User: How can a helical binder cover a greasy surface that has charged side chains right beside it? My target is a bacterial DsrE family protein, and the binder is a 65-residue miniprotein.

Target: MRVLFLVKGDPFSWRCHEALRVALALGINHEVFLVFIKDGVYALTKWKHEKLLIHGFEKLLENMGYVNVKLFVEDLSAEERGLKKEDFAVDVEFVNMESVKDMLASSEAVLVW

Starting binder: SAEYYLAMSKEDLKEIVKTTSKETAVNTLLEMILDYNALEDEDDKDKMRSKIDDIADFLIEKYVN

Structure prediction before any mutation:
């Protein structure tokens, strides 16, 4: 089944880190789309602010490659914040809001985190 | 249901996911997340998030790390 996580929250909170861990765990047995919009787009940047994101962050992102998780950043949210592909710590797919709407419509479960 | 998972301790939840198949354990996490998404009470939501976080960490440690 496909589960979509819409991550729009404050990147300085545990919410972004929680979303990554929960998506990783679900990706063991399900297709998981993590879609970052608005302020959520900062979660995957090279920028490191919270000490909790420093510890284990690289391992967490590496583990995404071993499970069925795909990472998407909404293009206008990134553009409005001055973020380009090189600003991200991992390869992410930039998508427009129409693609996000299509993903929402095609997912069996949608979670806002 | 959310009442089912809210009534369980974290230790009991871990025991359930520890003793089931990988597929069943991950689907248990999914059920908890869907129940969380349907909750309205903020205290209940906070409790469920804490349990979801613990179960996710347990599954990552067991099956990914």

Advisor: It must bury nonpolar groups without leaving charges cut off from water or a partner. This binder lays helices 3 and 4 across target V22, A25, L26 and I28, beside target R15, E18 and R21. Every structure and outcome here is computed, with no experimental check.

User: Binder E23 touches target N29, D57 forms a salt bridge with target R21, and L59 grazes target A25 and I28. Is E23P/D57S/L59P likely to make the binder stickier?

Advisor: No, likely far less sticky, and no reliable complex emerges. Prolines probably disrupt both helices, while serine cannot keep the salt bridge.

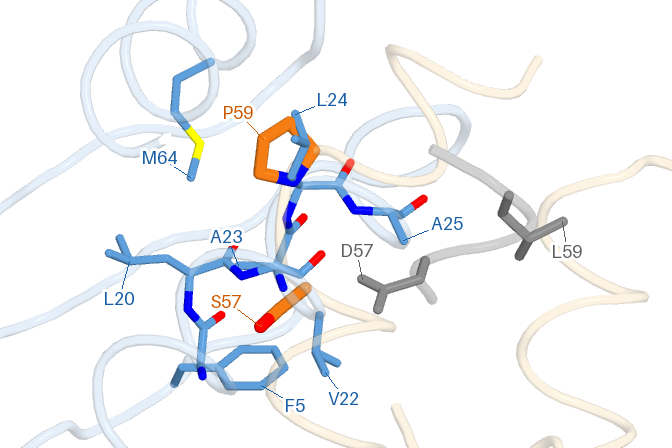
D57S and L59P are overlaid on the starting pose near target R21 and A25, with old side chains gray, new ones orange and target residues blue. In every panel, a dashed line is a polar contact in that particular model; the description keeps to bonds found in a majority of the models.

User: Binder V26 rests against target L26, I28 and N29, and Y63 brushes target I28. Tighter or looser binding after E23N/V26L/Y63W?

Advisor: Much looser, by prediction, with the binder's placement uncertain. The larger side chains may crowd target I28.

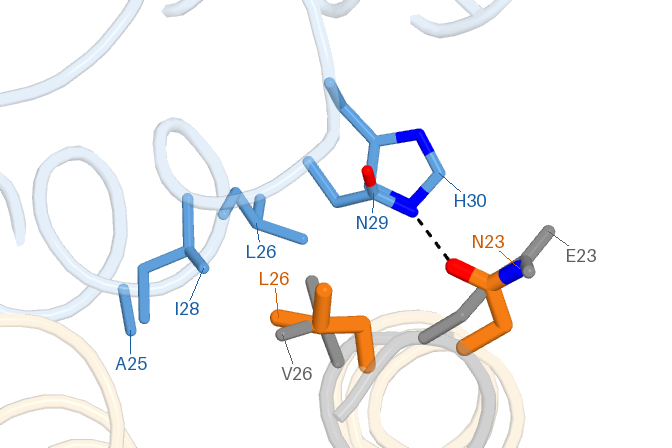
V26L and E23N appear with target L26, I28 and N29.

User: Binder N27 hydrogen-bonds to target H30, D53 pairs with target R21 near E18, and V64 touches target I28 and N63. Tell me if N27A/D53Q/V64P compromises binding.

Advisor: Yes, predicted binding is severely compromised, leaving no dependable pose. Removing two polar links and straining the end of helix 4 could all contribute.

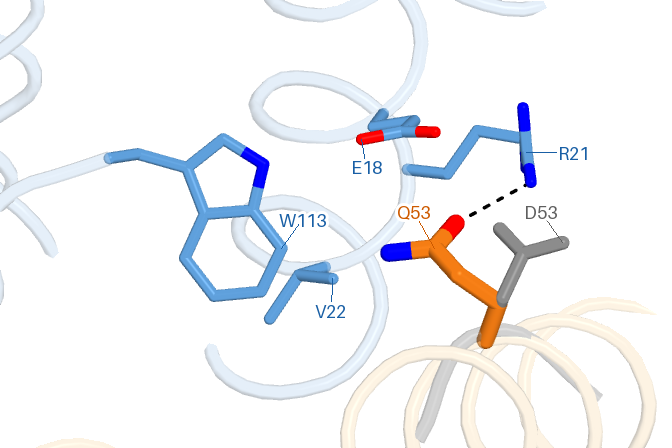
D53Q is shown beside target E18 and R21.

User: Binder Y36 leans on target W113. Estimate whether replacing it along with E23 and V26, as E23R/V26A/Y36H, improves, impairs or maintains binding.

Advisor: Likely impairs. R23 still meets target N29, but A26 keeps only target I28 and H36 has no steady partner. Thinner packing along helix 3 is a plausible cause.

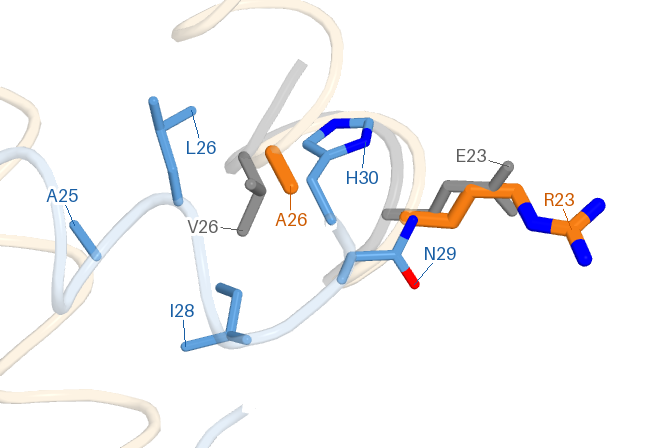
V26A and E23R face target I28 and N29.

User: E23D/D57P/L59K revisits the binder residues facing target N29, R21 and A25. Is it likely stickier?

Advisor: No, likely much less sticky, with no trustworthy docking. Proline removes the salt bridge and may kink helix 4, though its effect is not isolated.

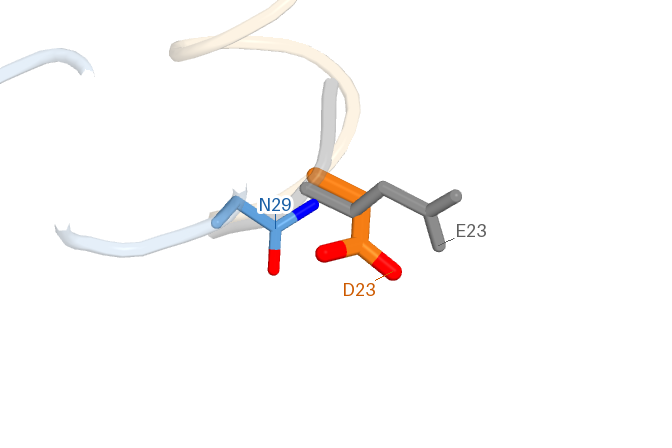
E23D is overlaid on the starting pose beside target N29.

User: Binder L30 contacts target M1, L26 and H30, while I33 contacts target V22, L26 and L111. Tighter or looser after V26M/L30W/I33M?

Advisor: Far looser in the prediction. M26 keeps valine's partners, W30 reaches target V3 and A109 but leaves target L26, and M33 loses target V22. Binder N27's hydrogen bond also disappears, suggesting that the added bulk unseats helix 3.

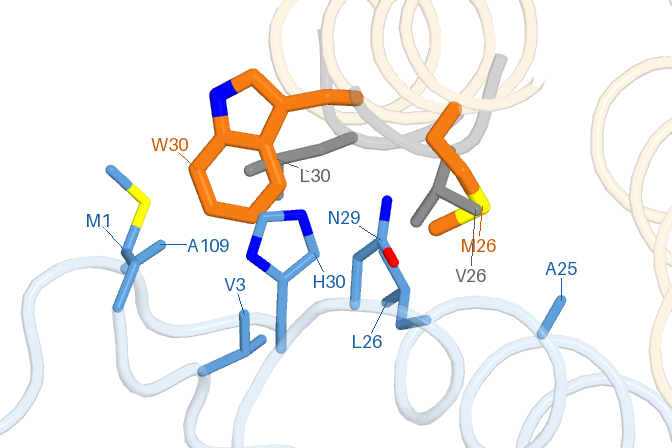
V26M and L30W are drawn with target M1, V3, L26 and H30.

User: Binder R49 lies against target R15 and W113 and pairs with target E18. Does changing it together with N27 and Y63, as N27D/R49K/Y63Q, compromise binding?

Advisor: Yes, heavily, the prediction says, and no clear arrangement remains. Lysine keeps the charge but lacks arginine's flat end, which may matter against target W113. The other replacements could be equally responsible.

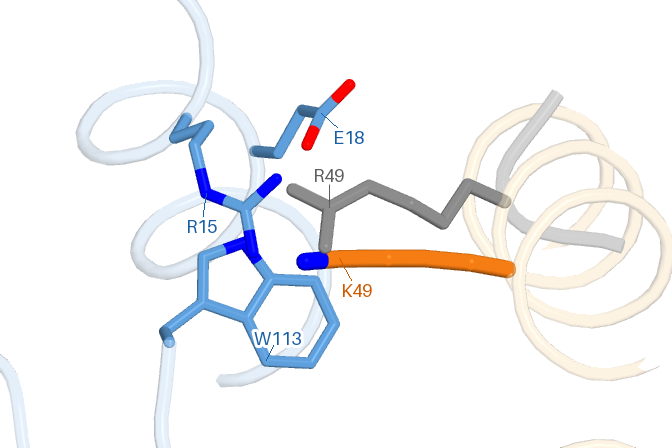
R49K sits among target R15, E18 and W113.

User: Estimate what R49Y alone does to binding at that same spot.

Advisor: Likely impairs it. Y49 hydrogen-bonds to target E18 and touches target W113, but the salt bridge goes and binder Y36 loses its hold on that tryptophan. Those losses may outweigh the new bond.

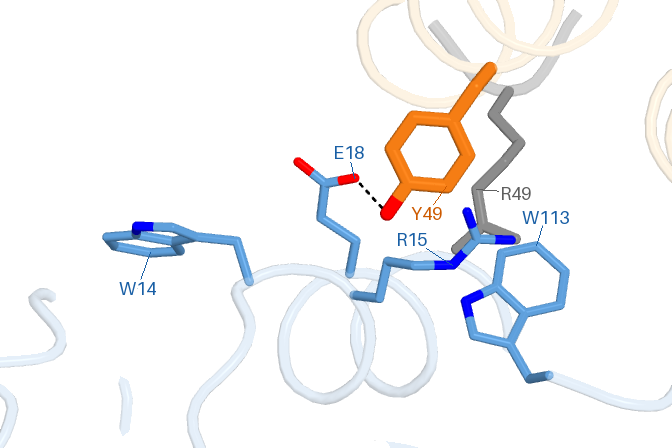
R49Y is displayed with target R15, E18 and W113.

User: Binder L29 covers target A25 and L26, and A56 touches target V22, next to D57's salt bridge. Is L29E/A56M/D57G likely stickier?

Advisor: No, likely far less sticky, without a credible bound structure. A charge on greasy surface, crowding at position 56 and a helix-loosening glycine are all possible causes.

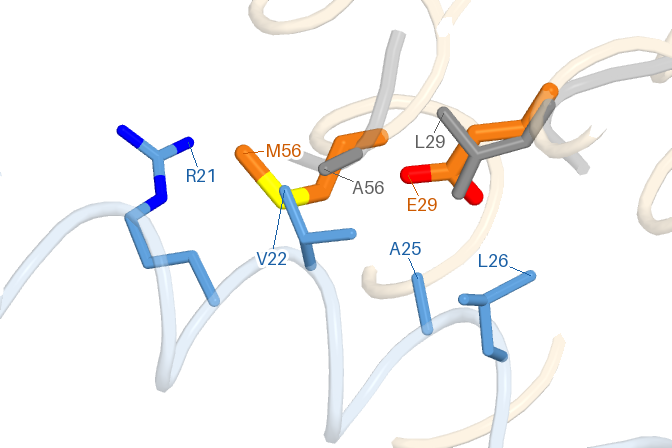
A56M and L29E appear opposite target V22, A25 and L26.

User: Binder A25 has no steady target contact, N37 skims target V110, L111 and V112, and D53 sits by target E18 and R21. Tighter or looser after A25S/N37Q/D53L?

Advisor: Much tighter, as modelled, and this variant becomes the working design. L53 nestles against target E18 and R21, Q37 hydrogen-bonds to the backbone of target V110 and V112, and S25 makes no lasting contact. Leucine plausibly trades repulsion between two acids for nonpolar packing, although the salt bridges from binder positions 49 and 53 are lost. This variant alone cannot apportion the credit.

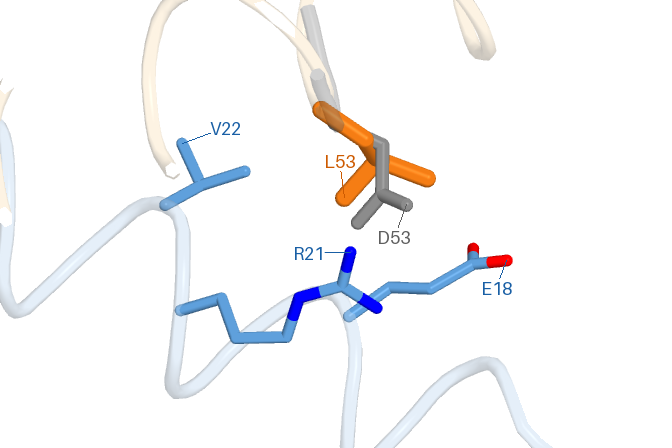
D53L is shown against target E18, R21 and V22.

User: In the working design, E23 and V26 flank target N29, and L59 rests on target A25. Tell me if E23N/V26E/L59F compromises binding.

Advisor: Yes, predicted binding is compromised. N23 and E26 add hydrogen bonds around target N29 and H30, and F59 reaches target I28. However, N27 loses its bond and L30 leaves target L26. Stripping water from glutamate may also cost more than its bonds repay.

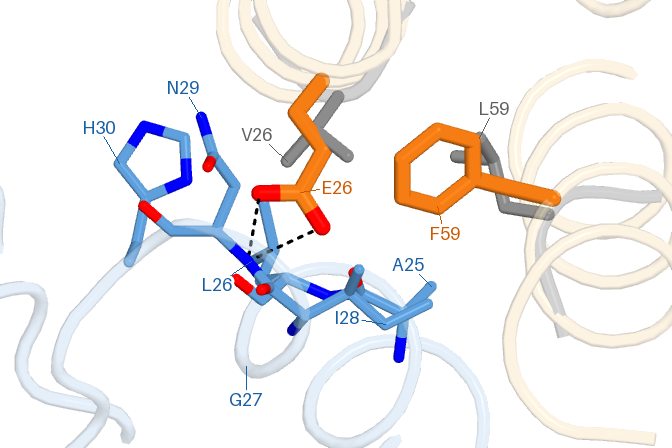
V26E and L59F are seen with target A25, I28, N29 and H30.

User: Binder K22 touches target I28, E23 touches target N29, and I55 has no steady target partner. Does K22M/E23K/I55L improve, impair or maintain binding?

Advisor: Likely maintains, and it is not carried forward. M22 and K23 keep the same partners and L55 gains none, suggesting that charge matters little at this edge.

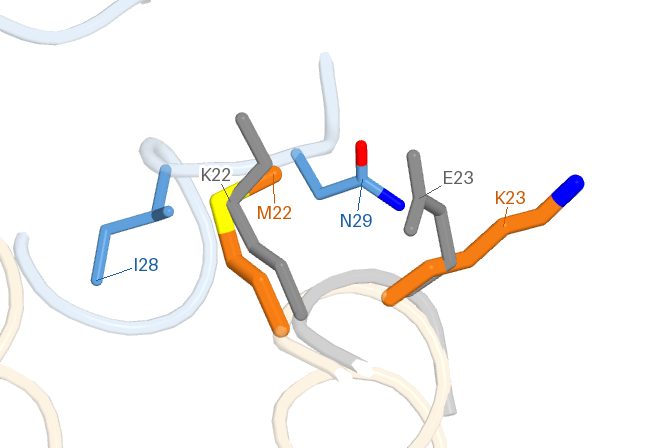
K22M and E23K lie beside target I28 and N29.

User: Binder I60 contacts target R21, L24 and A25, L29 covers target A25 and L26, and L34 grazes target L111. Is L29R/L34A/I60P likely stickier?

Advisor: No, likely much less sticky, and the pose is unresolved. Arginine on the nonpolar patch and proline within helix 4 probably disrupt the central packing.

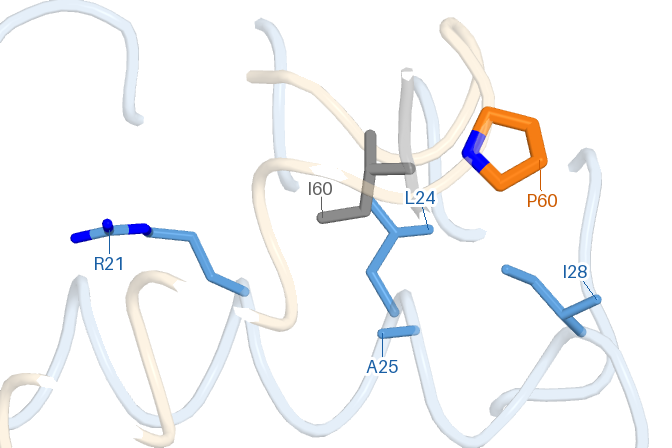
I60P is overlaid on the working design's pose near target R21, L24 and A25.

User: Binder Q37 bonds to the backbone of target V110 and V112 and touches target L111. Tighter or looser after Q37N?

Advisor: Tighter, by prediction, so the working design returns to asparagine. N37 bonds only to target V110, Y36 gains target L111, and I33 loses target L26. These contacts do not clearly explain the improvement, but the earlier gain evidently comes from A25S/D53L.

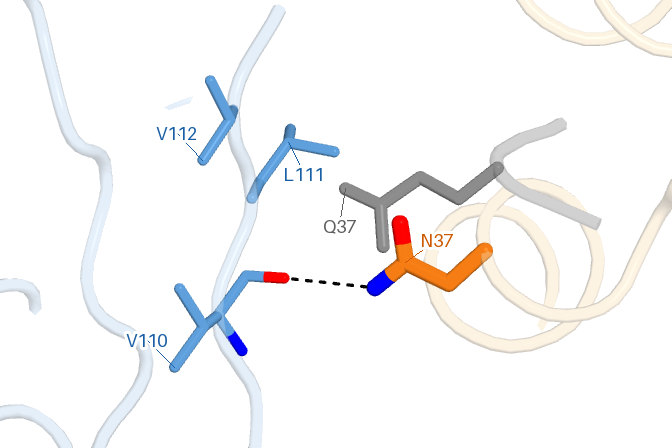
Q37N is drawn alongside target V110, L111 and V112.

User: Binder R49 now touches target R15 and W113 without its salt bridge. Tell me if R49Y compromises binding here.

Advisor: No, predicted binding is intact, though the working design keeps arginine. Y49 again bonds to target E18 and meets target W113. Perhaps the replacement costs less now because there is no salt bridge to lose.

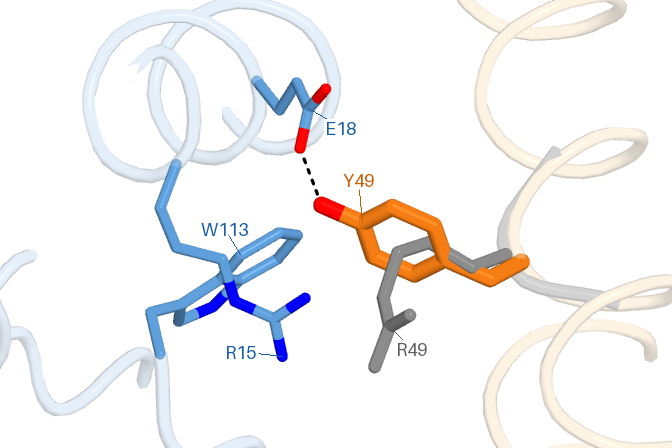
R49Y appears amid target R15, E18 and W113.

User: Binder L53 now contacts target E18 and W113, L59 meets target A25, and E23 just brushes target N29. Estimate the effect of E23D/L53F/L59P.

Advisor: Likely impairs binding greatly, with no convincing complex. Proline in helix 4 is the main suspect, so phenylalanine cannot be judged separately.

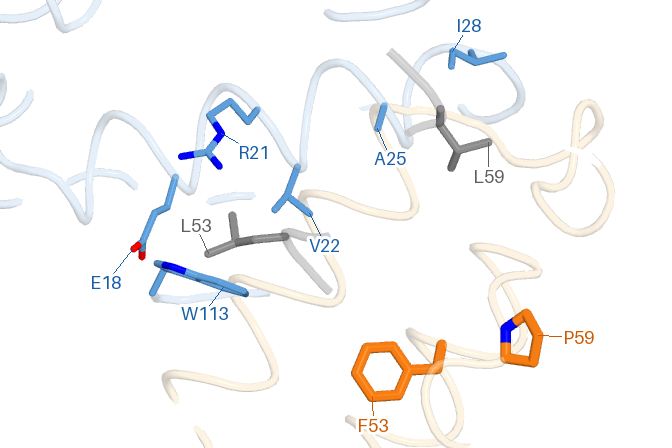
L53F and L59P are overlaid on the working design's pose near target E18, A25 and W113.

User: Binder I52 lies against target V22 and W113, one turn from R49. Is E23N/R49L/I52Y likely stickier?

Advisor: No, likely far less sticky. N23 bonds to target N29 and Y52 keeps isoleucine's partners, but L49 only grazes target E18. Lost packing at 49 and extra bulk at 52 may shift helix 4.

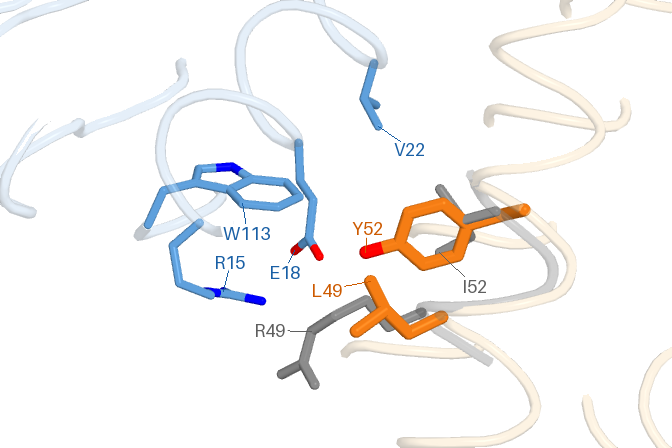
R49L and I52Y are shown with target R15, E18, V22 and W113.

User: Binder N37 bonds to the backbone of target V110. Tighter or looser after N37M?

Advisor: Neither, really, in the prediction, so asparagine stays. M37 rests on target L111, which may compensate for the missing hydrogen bond.

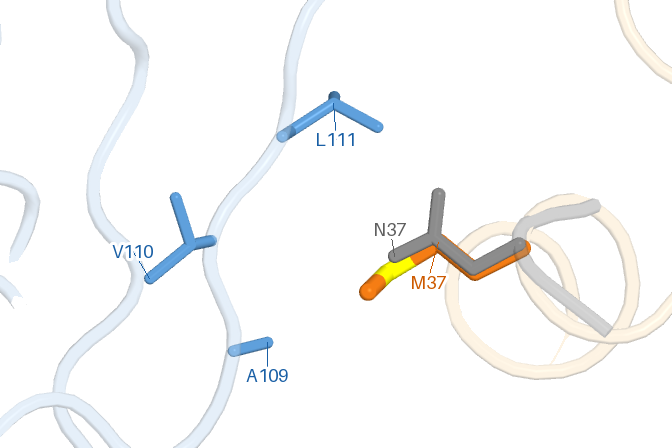
N37M faces target A109, V110 and L111.

User: Which design is best overall?

Advisor: The starting binder with A25S/D53L, which has a confidently modelled interface and far better predicted binding than the start.

Final binder: SAEYYLAMSKEDLKEIVKTTSKETSVNTLLEMILDYNALEDEDDKDKMRSKILDIADFLIEKYVN

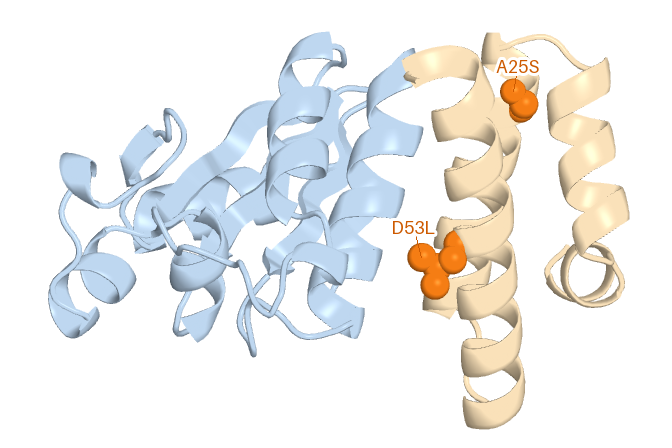
The final complex shows the target in pale blue, the binder in pale orange and the changed side chains as orange spheres.

User: What does this target want from a binder?

Advisor: The predictions favor a snug nonpolar face, with binder V26, L29, L30, I33, I52, a small A56 and I60 covering the patch around target V22, A25, L26 and I28. Beside target E18, they favor leucine over aspartate at binder position 53, although that replacement is never separated from A25S.

Around this face, the favored design keeps N27 bonded to target H30, D57 paired with target R21, R49 against target W113 and Y36 against target L111. Binder position 37 accepts asparagine or methionine, and position 49 tolerates tyrosine in the final background.

Variants with helical prolines, charges on the nonpolar face or bulkier central side chains all fare worse, though each carries several replacements. Extra hydrogen bonds alone do not ensure tighter predicted binding.